Mutations in a minibinder against a Bsp6I family restriction endonuclease

An aspartate on a β-strand, set among leucine, proline and tyrosine side chains, marks the site addressed here on a Bsp6I family type II restriction endonuclease. The binder has 64 residues and approaches mainly with two helices. All structures and binding effects are computed, and none is measured.

Target sequence: MIKKEIELNLPEGNFKADIIEFEEKDRKKLLEIYNTWRTLCTKLNEMQARSVNLPEGLSESSFCLEMNCVRTTGGVKNSRGVKVNTSFDAYNTSNNKRIQVKACSVLPDLTSFGPKSIWDELYFVDFYRDGSWDGKFDIYKIETNDIYTNSVNAGQSFTDQQAQQRRPRFSIYSDIIIPKGLSPIKTGDLKI

Starting binder: QTAAELYRELVRRYRDALNDRRRSPSGPPFIFEFDGRTYRERPRHEADFEELFRELRRALRRQR

Backbone model:
């Protein structure tokens, strides 16, 4: 993996960010992290204790390796060198898109959103799939409007809850993927 | 009912059970029927729902 500072070309102007570029040799490192995580979960379950959630660093890095995106690791700085708040997890240097990554490792997937989350593209990364834990993960592209118009409870959409400064929480798989018949745009494999 | 309809119904019932659990922690267990079998939320860290969610997920993936 290559750690560096790059310039981001955003609609708001130019920013600088610390990022990680992934290389094919990093797949083995991600597999080692994945196996450690699965072993930890298994040992905790044997003790009737709660599992550990899928680490965001694993899911975001696996996404970036598969999709040729860079992972943002530090604060984003404006042209004056002042750190700004950012809500995106990755960036595509080929088209300058800000990327939000949402991941699933339990059923049902109940995903929470912050009231001010900003992204250009959103991806749902399903590590659970059929529960075989075979090192594969499905990547779905989720249209932003499908999230904003989703009915998160009786009579309230995502945007209705955000306007009330609440945190929308729902199943992307159940509420969007299934009804729209979405297929993964790509399936990654840490064991290749 | 299709596997897709059952999966979405199970998610809805699971979410409702979580909300009821917060309001009434000692309330009755959640009960759901699928394919002639009855599933219930087990106490503590055991959940019939995980097995049922996995079975439905597998059915959905076979249809793709």
């Amino acid at each position: 993996m290559i750690k560096k500072e790059i310039e981001l070309n955003l609609p708001e102007g130019n920013f600088k960010a610390d990022i990680i570029e992934f290389e094919e040799k990093d797949r083995k490192k991600l597999l080692e992290i994945y196996n450690t995580w699965r072993t930890l979960c298994t040992k905790l379950n044997e003790m009737q204790a709660r599992s550990v959630n899928l680490p965001e660093g694993l899911s975001e890095s696996s996404f970036c390796l598969e999709m040729n995106c860079v992972r943002t690791t530090g604060g984003v700085k404006n042209s004056r060198g002042v750190k700004v708040n950012t809500s995106f997890d990755a960036y595509n240097t080929s088209n300058n898109k800000r990327i939000q990554v949402k991941a699933c490792s339990v059923l049902p997937d109940l995903t929470s959103f912050g009231p001010k989350s900003i992204w250009d593209e959103l991806y749902f990364v399903d590590f659970y799939r059929d529960g075989s834990w075979d090192g594969k993960f499905d990547i779905y592209k989720i249209e932003t409007n499908d999230i904003y118009t989703n009915s998160v409870n009786a009579g309230q959409s995502f945007t209705d809850q955000q306007a009330q400064q609440r945190r929308p929480r729902f199943s992307i798989y159940s509420d969007i993927i299934i009804p729209k018949g979405l297929s993964p745009i790509k399936t990654g494999d840490l064991k290749i | 009912q299709t596997a897709a309809e059952l999966y979405r119904e199970l998610v809805r019932r699971y979410r409702d059970a979580l909300n009821d659990r917060r309001r009434s922690p000692s309330g009755p267990p959640f009960i759901f029927e699928f394919d002639g079998r009855t599933y219930r939320e087990r106490p503590r860290h055991e959940a019939d729902f995980e097995e049922l969610f996995r079975e439905l997920r597998r059915a959905l993936r076979r249809q793709r």

The binder's first helix lies against target Pro108 and a helical patch of Tyr173, Ser174, Ile178 and Pro179. Its second helix faces target Leu107 and a charged stretch containing that aspartate, Asp126, along with Arg129, Asp130 and Asp138. Each step mutates the running best and is compared with it.

In step 1, p.Leu18Tyr/p.Arg57Glu/p.Arg61Leu makes predicted binding much weaker. No reliable pose is obtained. In the starting design, binder Arg57 on the second helix forms a salt bridge with target Asp126, hydrogen-bonds to the Arg129 backbone and rests against Leu107 and Tyr173. Binder Arg61 pairs with target Asp138, while Leu18 only grazes target Leu110. Removing the salt bridges and bringing a carboxylate toward Asp126 plausibly accounts for the loss. The starting design remains the running best.

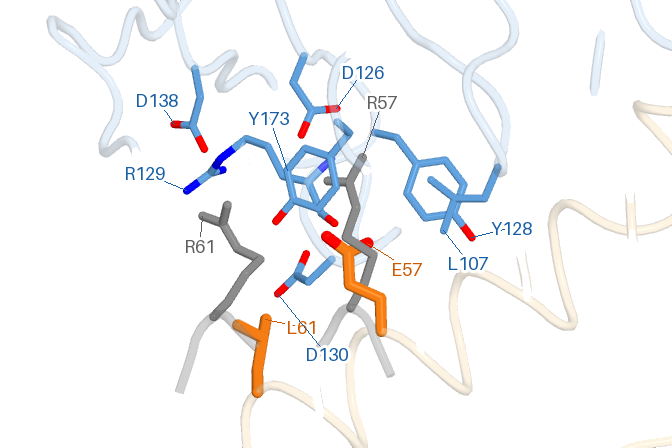
Mutations p.Arg57Glu/p.Arg61Leu overlaid on the earlier pose near target Asp126 and Asp138, with old side chains gray, new ones orange and target residues blue. Dashes in these pictures mark polar contacts in a single prediction; the discussion ignores those that don't recur across predictions.

In step 2, p.Ala4Ser/p.Arg15Ile/p.Leu60Glu leaves predicted binding essentially unchanged. On the first helix, Ser4 skims target Ile178 as alanine does, and Ile15 exchanges a marginal approach to target Val152 for packing against Leu110. Glu60 keeps the leucine's contact with target Ile178 and adds packing and a hydrogen bond to Tyr173, but binder Tyr7 loses target Ser174. Gains and losses may cancel, and the mutations are not retained.

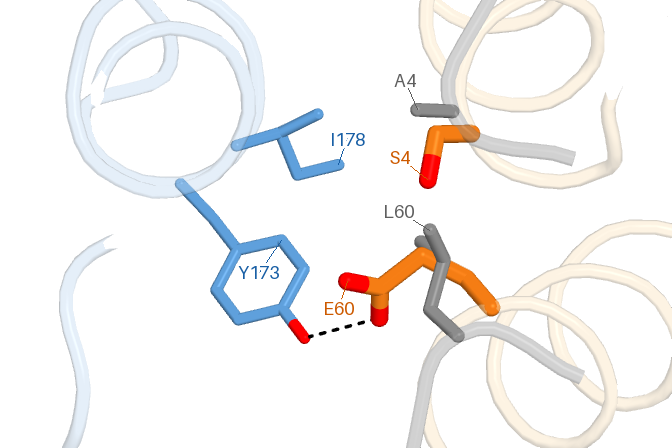
Mutations p.Leu60Glu/p.Ala4Ser with target Tyr173 and Ile178.

Step 3, p.Arg57Asn/p.Arg58Asp/p.Arg64Tyr, ranks far lower. The complex cannot be modelled with confidence. Asparagine is too short and lacks the charge to reproduce the Arg57 salt bridge. Binder Arg58 contacts target Asp130 and hydrogen-bonds to its backbone, so an aspartate here may be repelled. Terminal Arg64, which bonds to the target Leu182 backbone, is also replaced, leaving the individual costs unresolved.

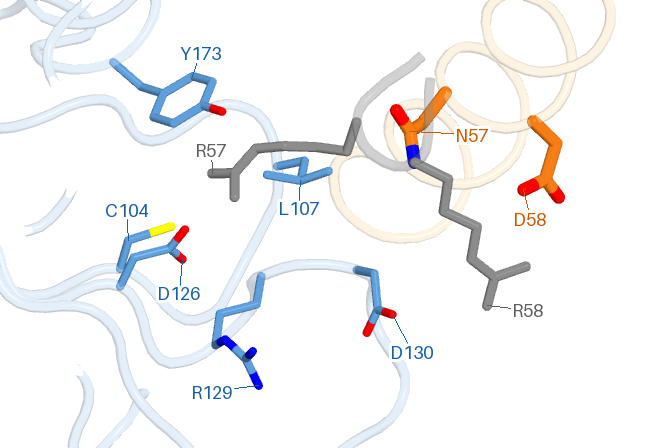
Mutations p.Arg57Asn/p.Arg58Asp superposed on the earlier pose beside target Asp126, Arg129 and Asp130.

In step 4, p.Tyr7Trp/p.Phe53Tyr/p.Leu60Asn is predicted to be strongly deleterious. The variant has no dependable placement. Binder Tyr7 ordinarily lies against target Tyr173, Ser174 and Ile178, Phe53 against Leu107 and Pro108, and Leu60 against Ile178. A larger ring, an added hydroxyl and a polar amide could each disturb this largely nonpolar surface.

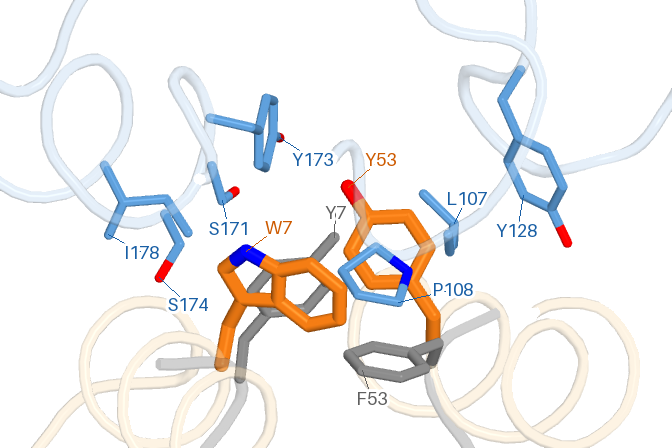
Mutations p.Tyr7Trp/p.Phe53Tyr placed on the earlier pose near target Leu107, Pro108, Tyr173 and Ile178.

With p.Arg8Tyr/p.Val11Ala/p.Arg57His in step 5, predicted binding is sharply reduced. Again the pose is uncertain. Binder Arg8 normally hydrogen-bonds to the target Ser174 backbone and extends over Ile178 and Pro179, while Val11 touches Ser174. Histidine at 57 is shorter than arginine and mostly uncharged, so both helices probably lose support.

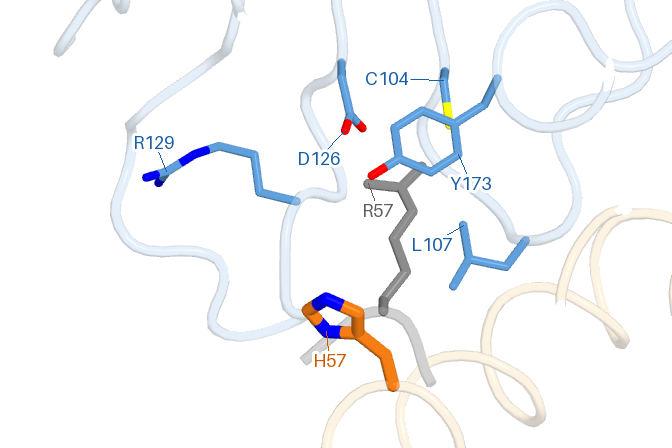
Mutation p.Arg57His overlaid on the earlier pose with target Leu107, Asp126, Arg129 and Tyr173.

In step 6, p.Ala4Val/p.Tyr7Phe/p.His45Leu causes the modelled interface to deteriorate severely. No trustworthy pose emerges, although the mutations look mild. Valine adds bulk at the edge of target Ile178, phenylalanine removes only the Tyr7 hydroxyl, and leucine replaces a loop histidine that touches target Gln48. That hydroxyl has no identified hydrogen bond to the target, so the contacts do not explain so large an effect.

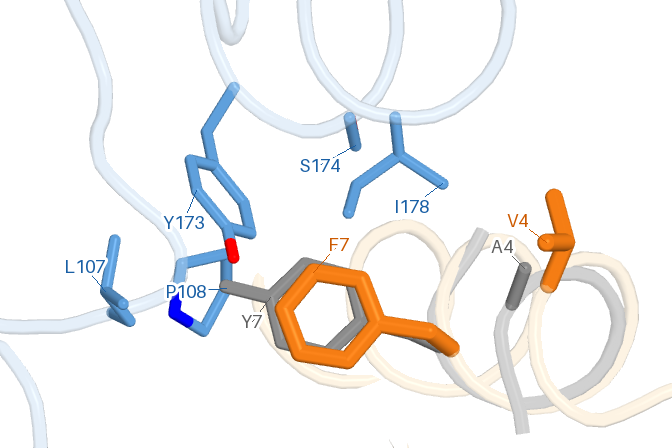
Mutations p.Tyr7Phe/p.Ala4Val beside target Tyr173, Ser174 and Ile178.

Predicted binding is much weaker for p.Arg22Lys/p.Arg57Ser/p.Arg64Ala in step 7. The binder's position is unresolved. Loop residue 22 has no persistent target contact and keeps its charge, making the other mutations likelier causes. Ser57 can supply neither arginine's reach to target Asp126 nor its packing surface, and alanine removes the long side chain near target Leu182.

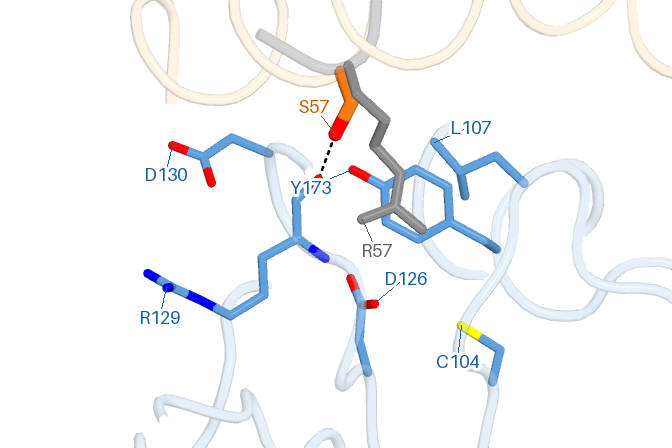
Mutation p.Arg57Ser with target Leu107, Asp126, Arg129 and Tyr173.

Step 8, p.Val11Ala/p.Arg54Lys/p.Arg58Tyr, ranks lower. Lys54 preserves the arginine's packing against target Tyr128. However, the smaller Ala11 scarcely reaches target Ser174, and Tyr58 gives up both packing and backbone hydrogen bonding with Asp130. These losses probably explain the decline, and the starting design is still the running best.

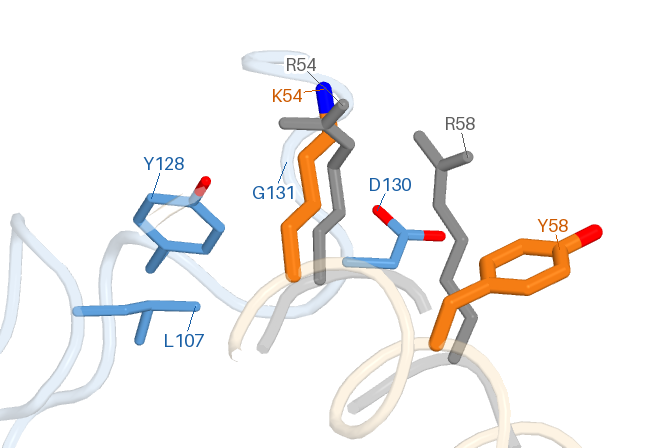
Mutations p.Arg54Lys/p.Arg58Tyr near target Tyr128 and Asp130.

In step 9, p.Arg54Tyr/p.Arg57Phe/p.Arg61Leu greatly reduces predicted binding. No convincing complex forms in the model. The new side chains offer hydrophobic surface toward target Tyr128, Leu107 and Arg129, but none can form a salt bridge with Asp126 or Asp138. Packing alone appears insufficient for this charged part of the site.

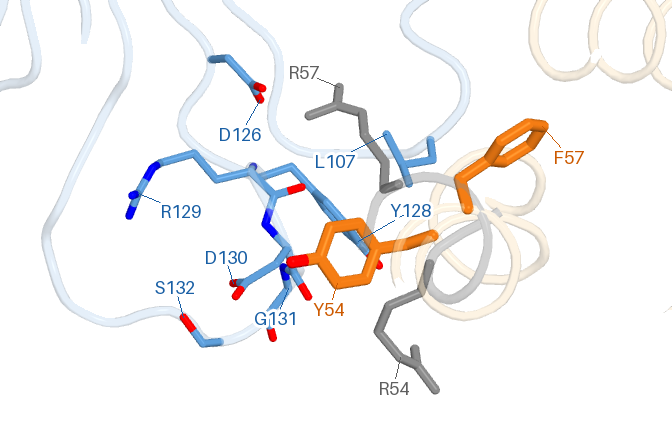
Mutations p.Arg54Tyr/p.Arg57Phe superposed on the earlier pose near target Asp126, Tyr128 and Asp130.

In step 10, p.Arg15Met/p.Glu33Val/p.Glu55Ile improves predicted binding. Where Arg15 only brushes target Val152, the flexible, nonpolar Met15 settles against Leu110, and binder Arg64 gains contact with target Pro184. Positions 33 and 55 have no lasting target contact before or after, although valine suits the strand at 33. Ile15 also reaches Leu110 in step 2 without a net gain, so that contact cannot take sole credit. All three mutations enter the running best.

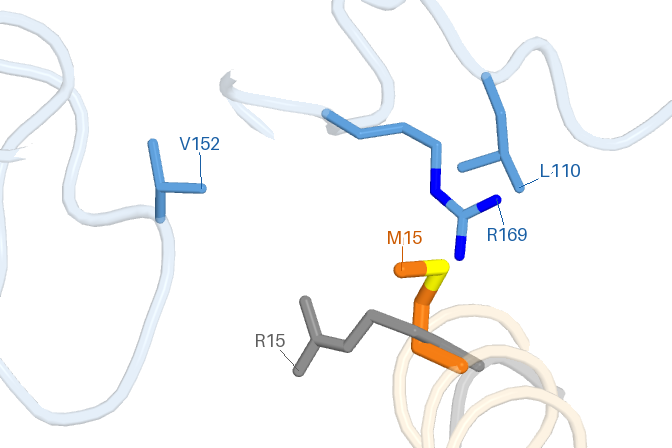
Mutation p.Arg15Met with target Leu110, Val152 and Arg169.

Step 11, p.Arg8Glu/p.Leu18Trp/p.Leu60Phe, is predicted to be highly deleterious. The pose becomes unreliable. Glutamate cannot donate a side-chain hydrogen bond to the target Ser174 backbone as Arg8 does. Larger rings also replace Leu18, at the fringe of target Leu110 and Arg169, and Leu60, against Ile178, so crowding may contribute.

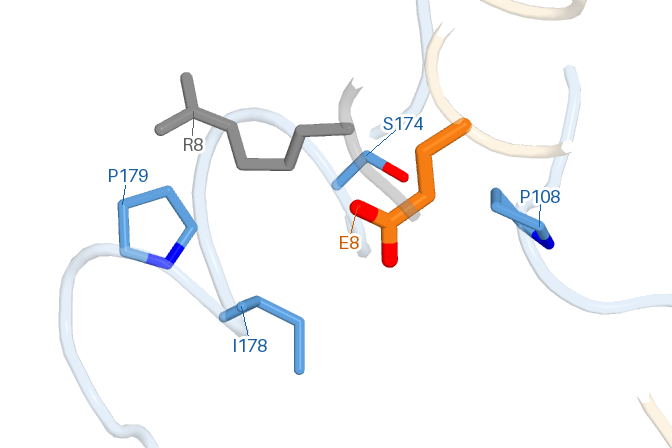
Mutation p.Arg8Glu beside target Ser174, Ile178 and Pro179.

With p.Arg22Glu/p.Ser24Glu/p.Arg62Ala in step 12, predicted binding is stronger. Loop positions 22 and 24 and helical position 62 make no sustained target contact in either form, and binder Arg58 loses its hydrogen bond to the target Asp130 backbone. The contacts therefore do not explain the gain. Lowering the positive charge of this arginine-rich binder may favor its fold or its approach to the target. These mutations join those of step 10 in the running best.

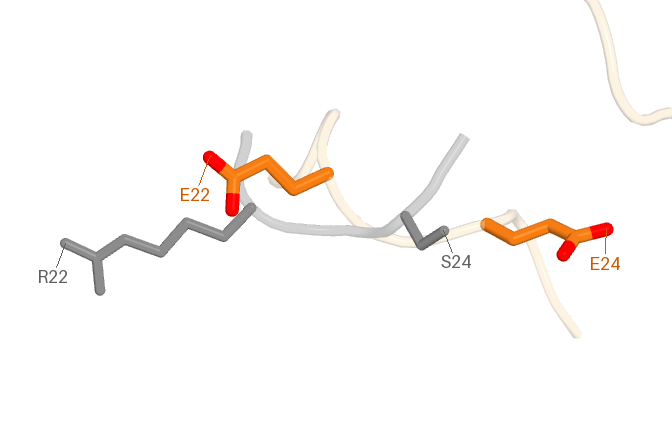
Mutations p.Arg22Glu/p.Ser24Glu, with no target residue near enough to be drawn.

In step 13, p.Arg54Met/p.Arg57Leu/p.Arg61Thr ranks far below the running best. No credible pose is found. Binder Arg54 now only skims target Leu107, Tyr128 and Asp130, so it has little to lose. Leu57 and Thr61, however, cannot pair with target Asp126 and Asp138. Although Thr61 removes a positive charge close to target Arg129, any such relief appears too small to compensate.

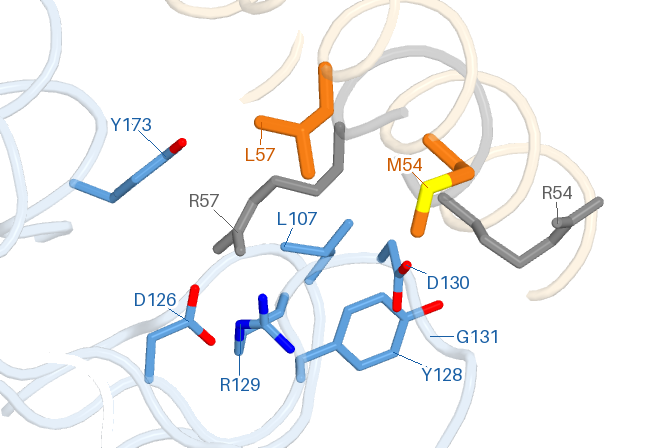
Mutations p.Arg57Leu/p.Arg54Met with target Leu107, Asp126, Tyr128 and Arg129.

The modelled interface deteriorates with p.Arg8Tyr/p.Leu18Arg/p.Arg54Lys in step 14. Tyr8 only grazes target Ser174 and Asp175, losing the backbone hydrogen bond and the packing on Ile178 and Pro179. Arg18 brings a like charge close to target Arg169. These changes seem to outweigh new contacts from Lys54 to target Tyr128 and Gly131, from binder Arg57 to Asp130, and a hydrogen bond from binder Glu50 to Tyr128. Since Tyr8 here and Ala11 in step 8 each permit a pose, His57 is the likeliest cause of its loss in step 5.

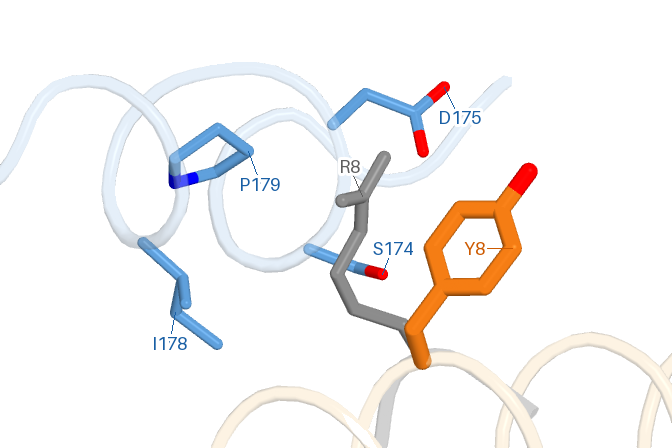
Mutation p.Arg8Tyr near target Ser174, Asp175, Ile178 and Pro179.

In step 15, p.Tyr7Ile/p.Tyr14Met/p.Arg61His leaves predicted binding far weaker. The binder cannot be placed with any certainty. The first helix loses the ring against target Tyr173 and Ile178 and the ring against Pro108, a type of residue that stacks well with aromatics. Histidine at 61 is also unlikely to sustain the salt bridge to target Asp138. Any of these could contribute.

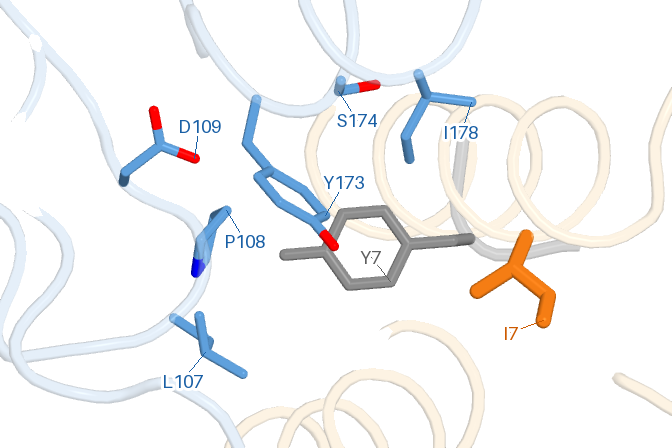
Mutation p.Tyr7Ile overlaid on the earlier pose with target Tyr173, Ser174 and Ile178.

Step 16, p.Arg8Gln/p.Phe53Trp/p.Arg54Asn, ranks much lower. Gln8 keeps the hydrogen bond to the target Ser174 backbone but loses arginine's packing against Ser174, Ile178 and Pro179. Trp53 still contacts target Leu107 and Pro108, Asn54 packs against and hydrogen-bonds to Tyr128, and binder Arg64 reaches target Tyr140. The lost packing at position 8 is the clearest deficit, though it may not explain the whole decline.

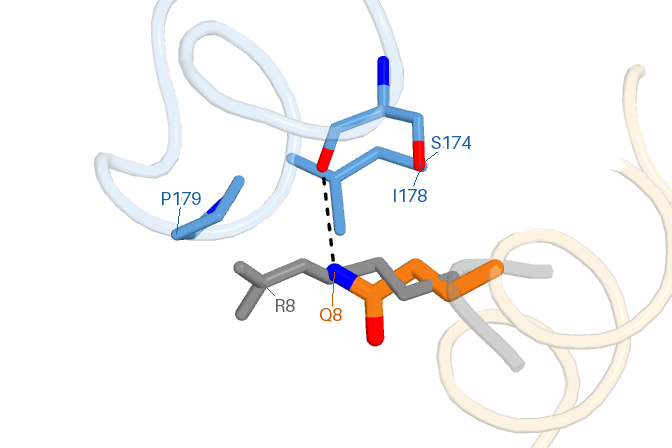
Mutation p.Arg8Gln with target Ser174, Ile178 and Pro179.

The best design overall is that of step 12, carrying p.Arg15Met/p.Arg22Glu/p.Ser24Glu/p.Glu33Val/p.Glu55Ile/p.Arg62Ala. It ranks far higher than the starting design, and its interface is predicted with confidence.

Final binder: QTAAELYRELVRRYMDALNDREREPSGPPFIFVFDGRTYRERPRHEADFEELFRILRRALRAQR

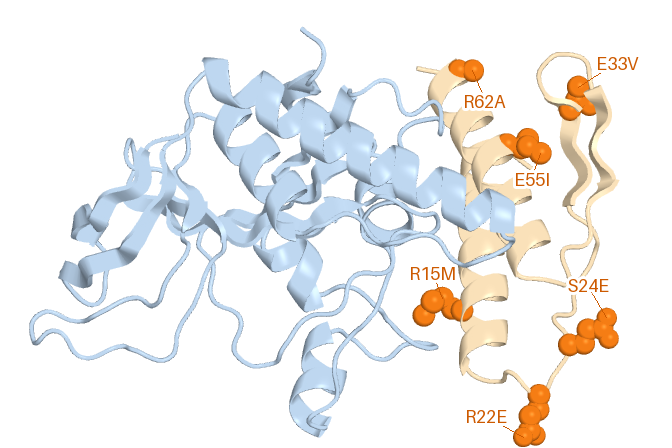
The complete final complex, with the target pale blue, the binder pale orange and side chains that differ from the start shown as orange spheres.

The predictions favor long, positively charged side chains on the second helix, with Arg57 reaching target Asp126 and the Arg129 backbone, Arg61 pairing with Asp138, and Arg58 lying against Asp130. On the first helix, they favor Arg8, which both hydrogen-bonds to target Ser174 and covers Ile178 and Pro179. The nonpolar surface is served by binder Tyr7 against target Tyr173 and Ile178, Val11 and Tyr14 against Pro108, Phe53 against Leu107 and Pro108, and Met15 against Leu110.

Every variant replacing binder Tyr7, Arg8, Arg57 or Arg61 ranks lower, although no mutation is tested alone. The predictions thus argue against shortening or neutralizing those arginines, altering Tyr7, or placing a positive charge near target Arg169. They favor keeping this core intact while adding nonpolar contact at its edge and adjusting positions away from the interface.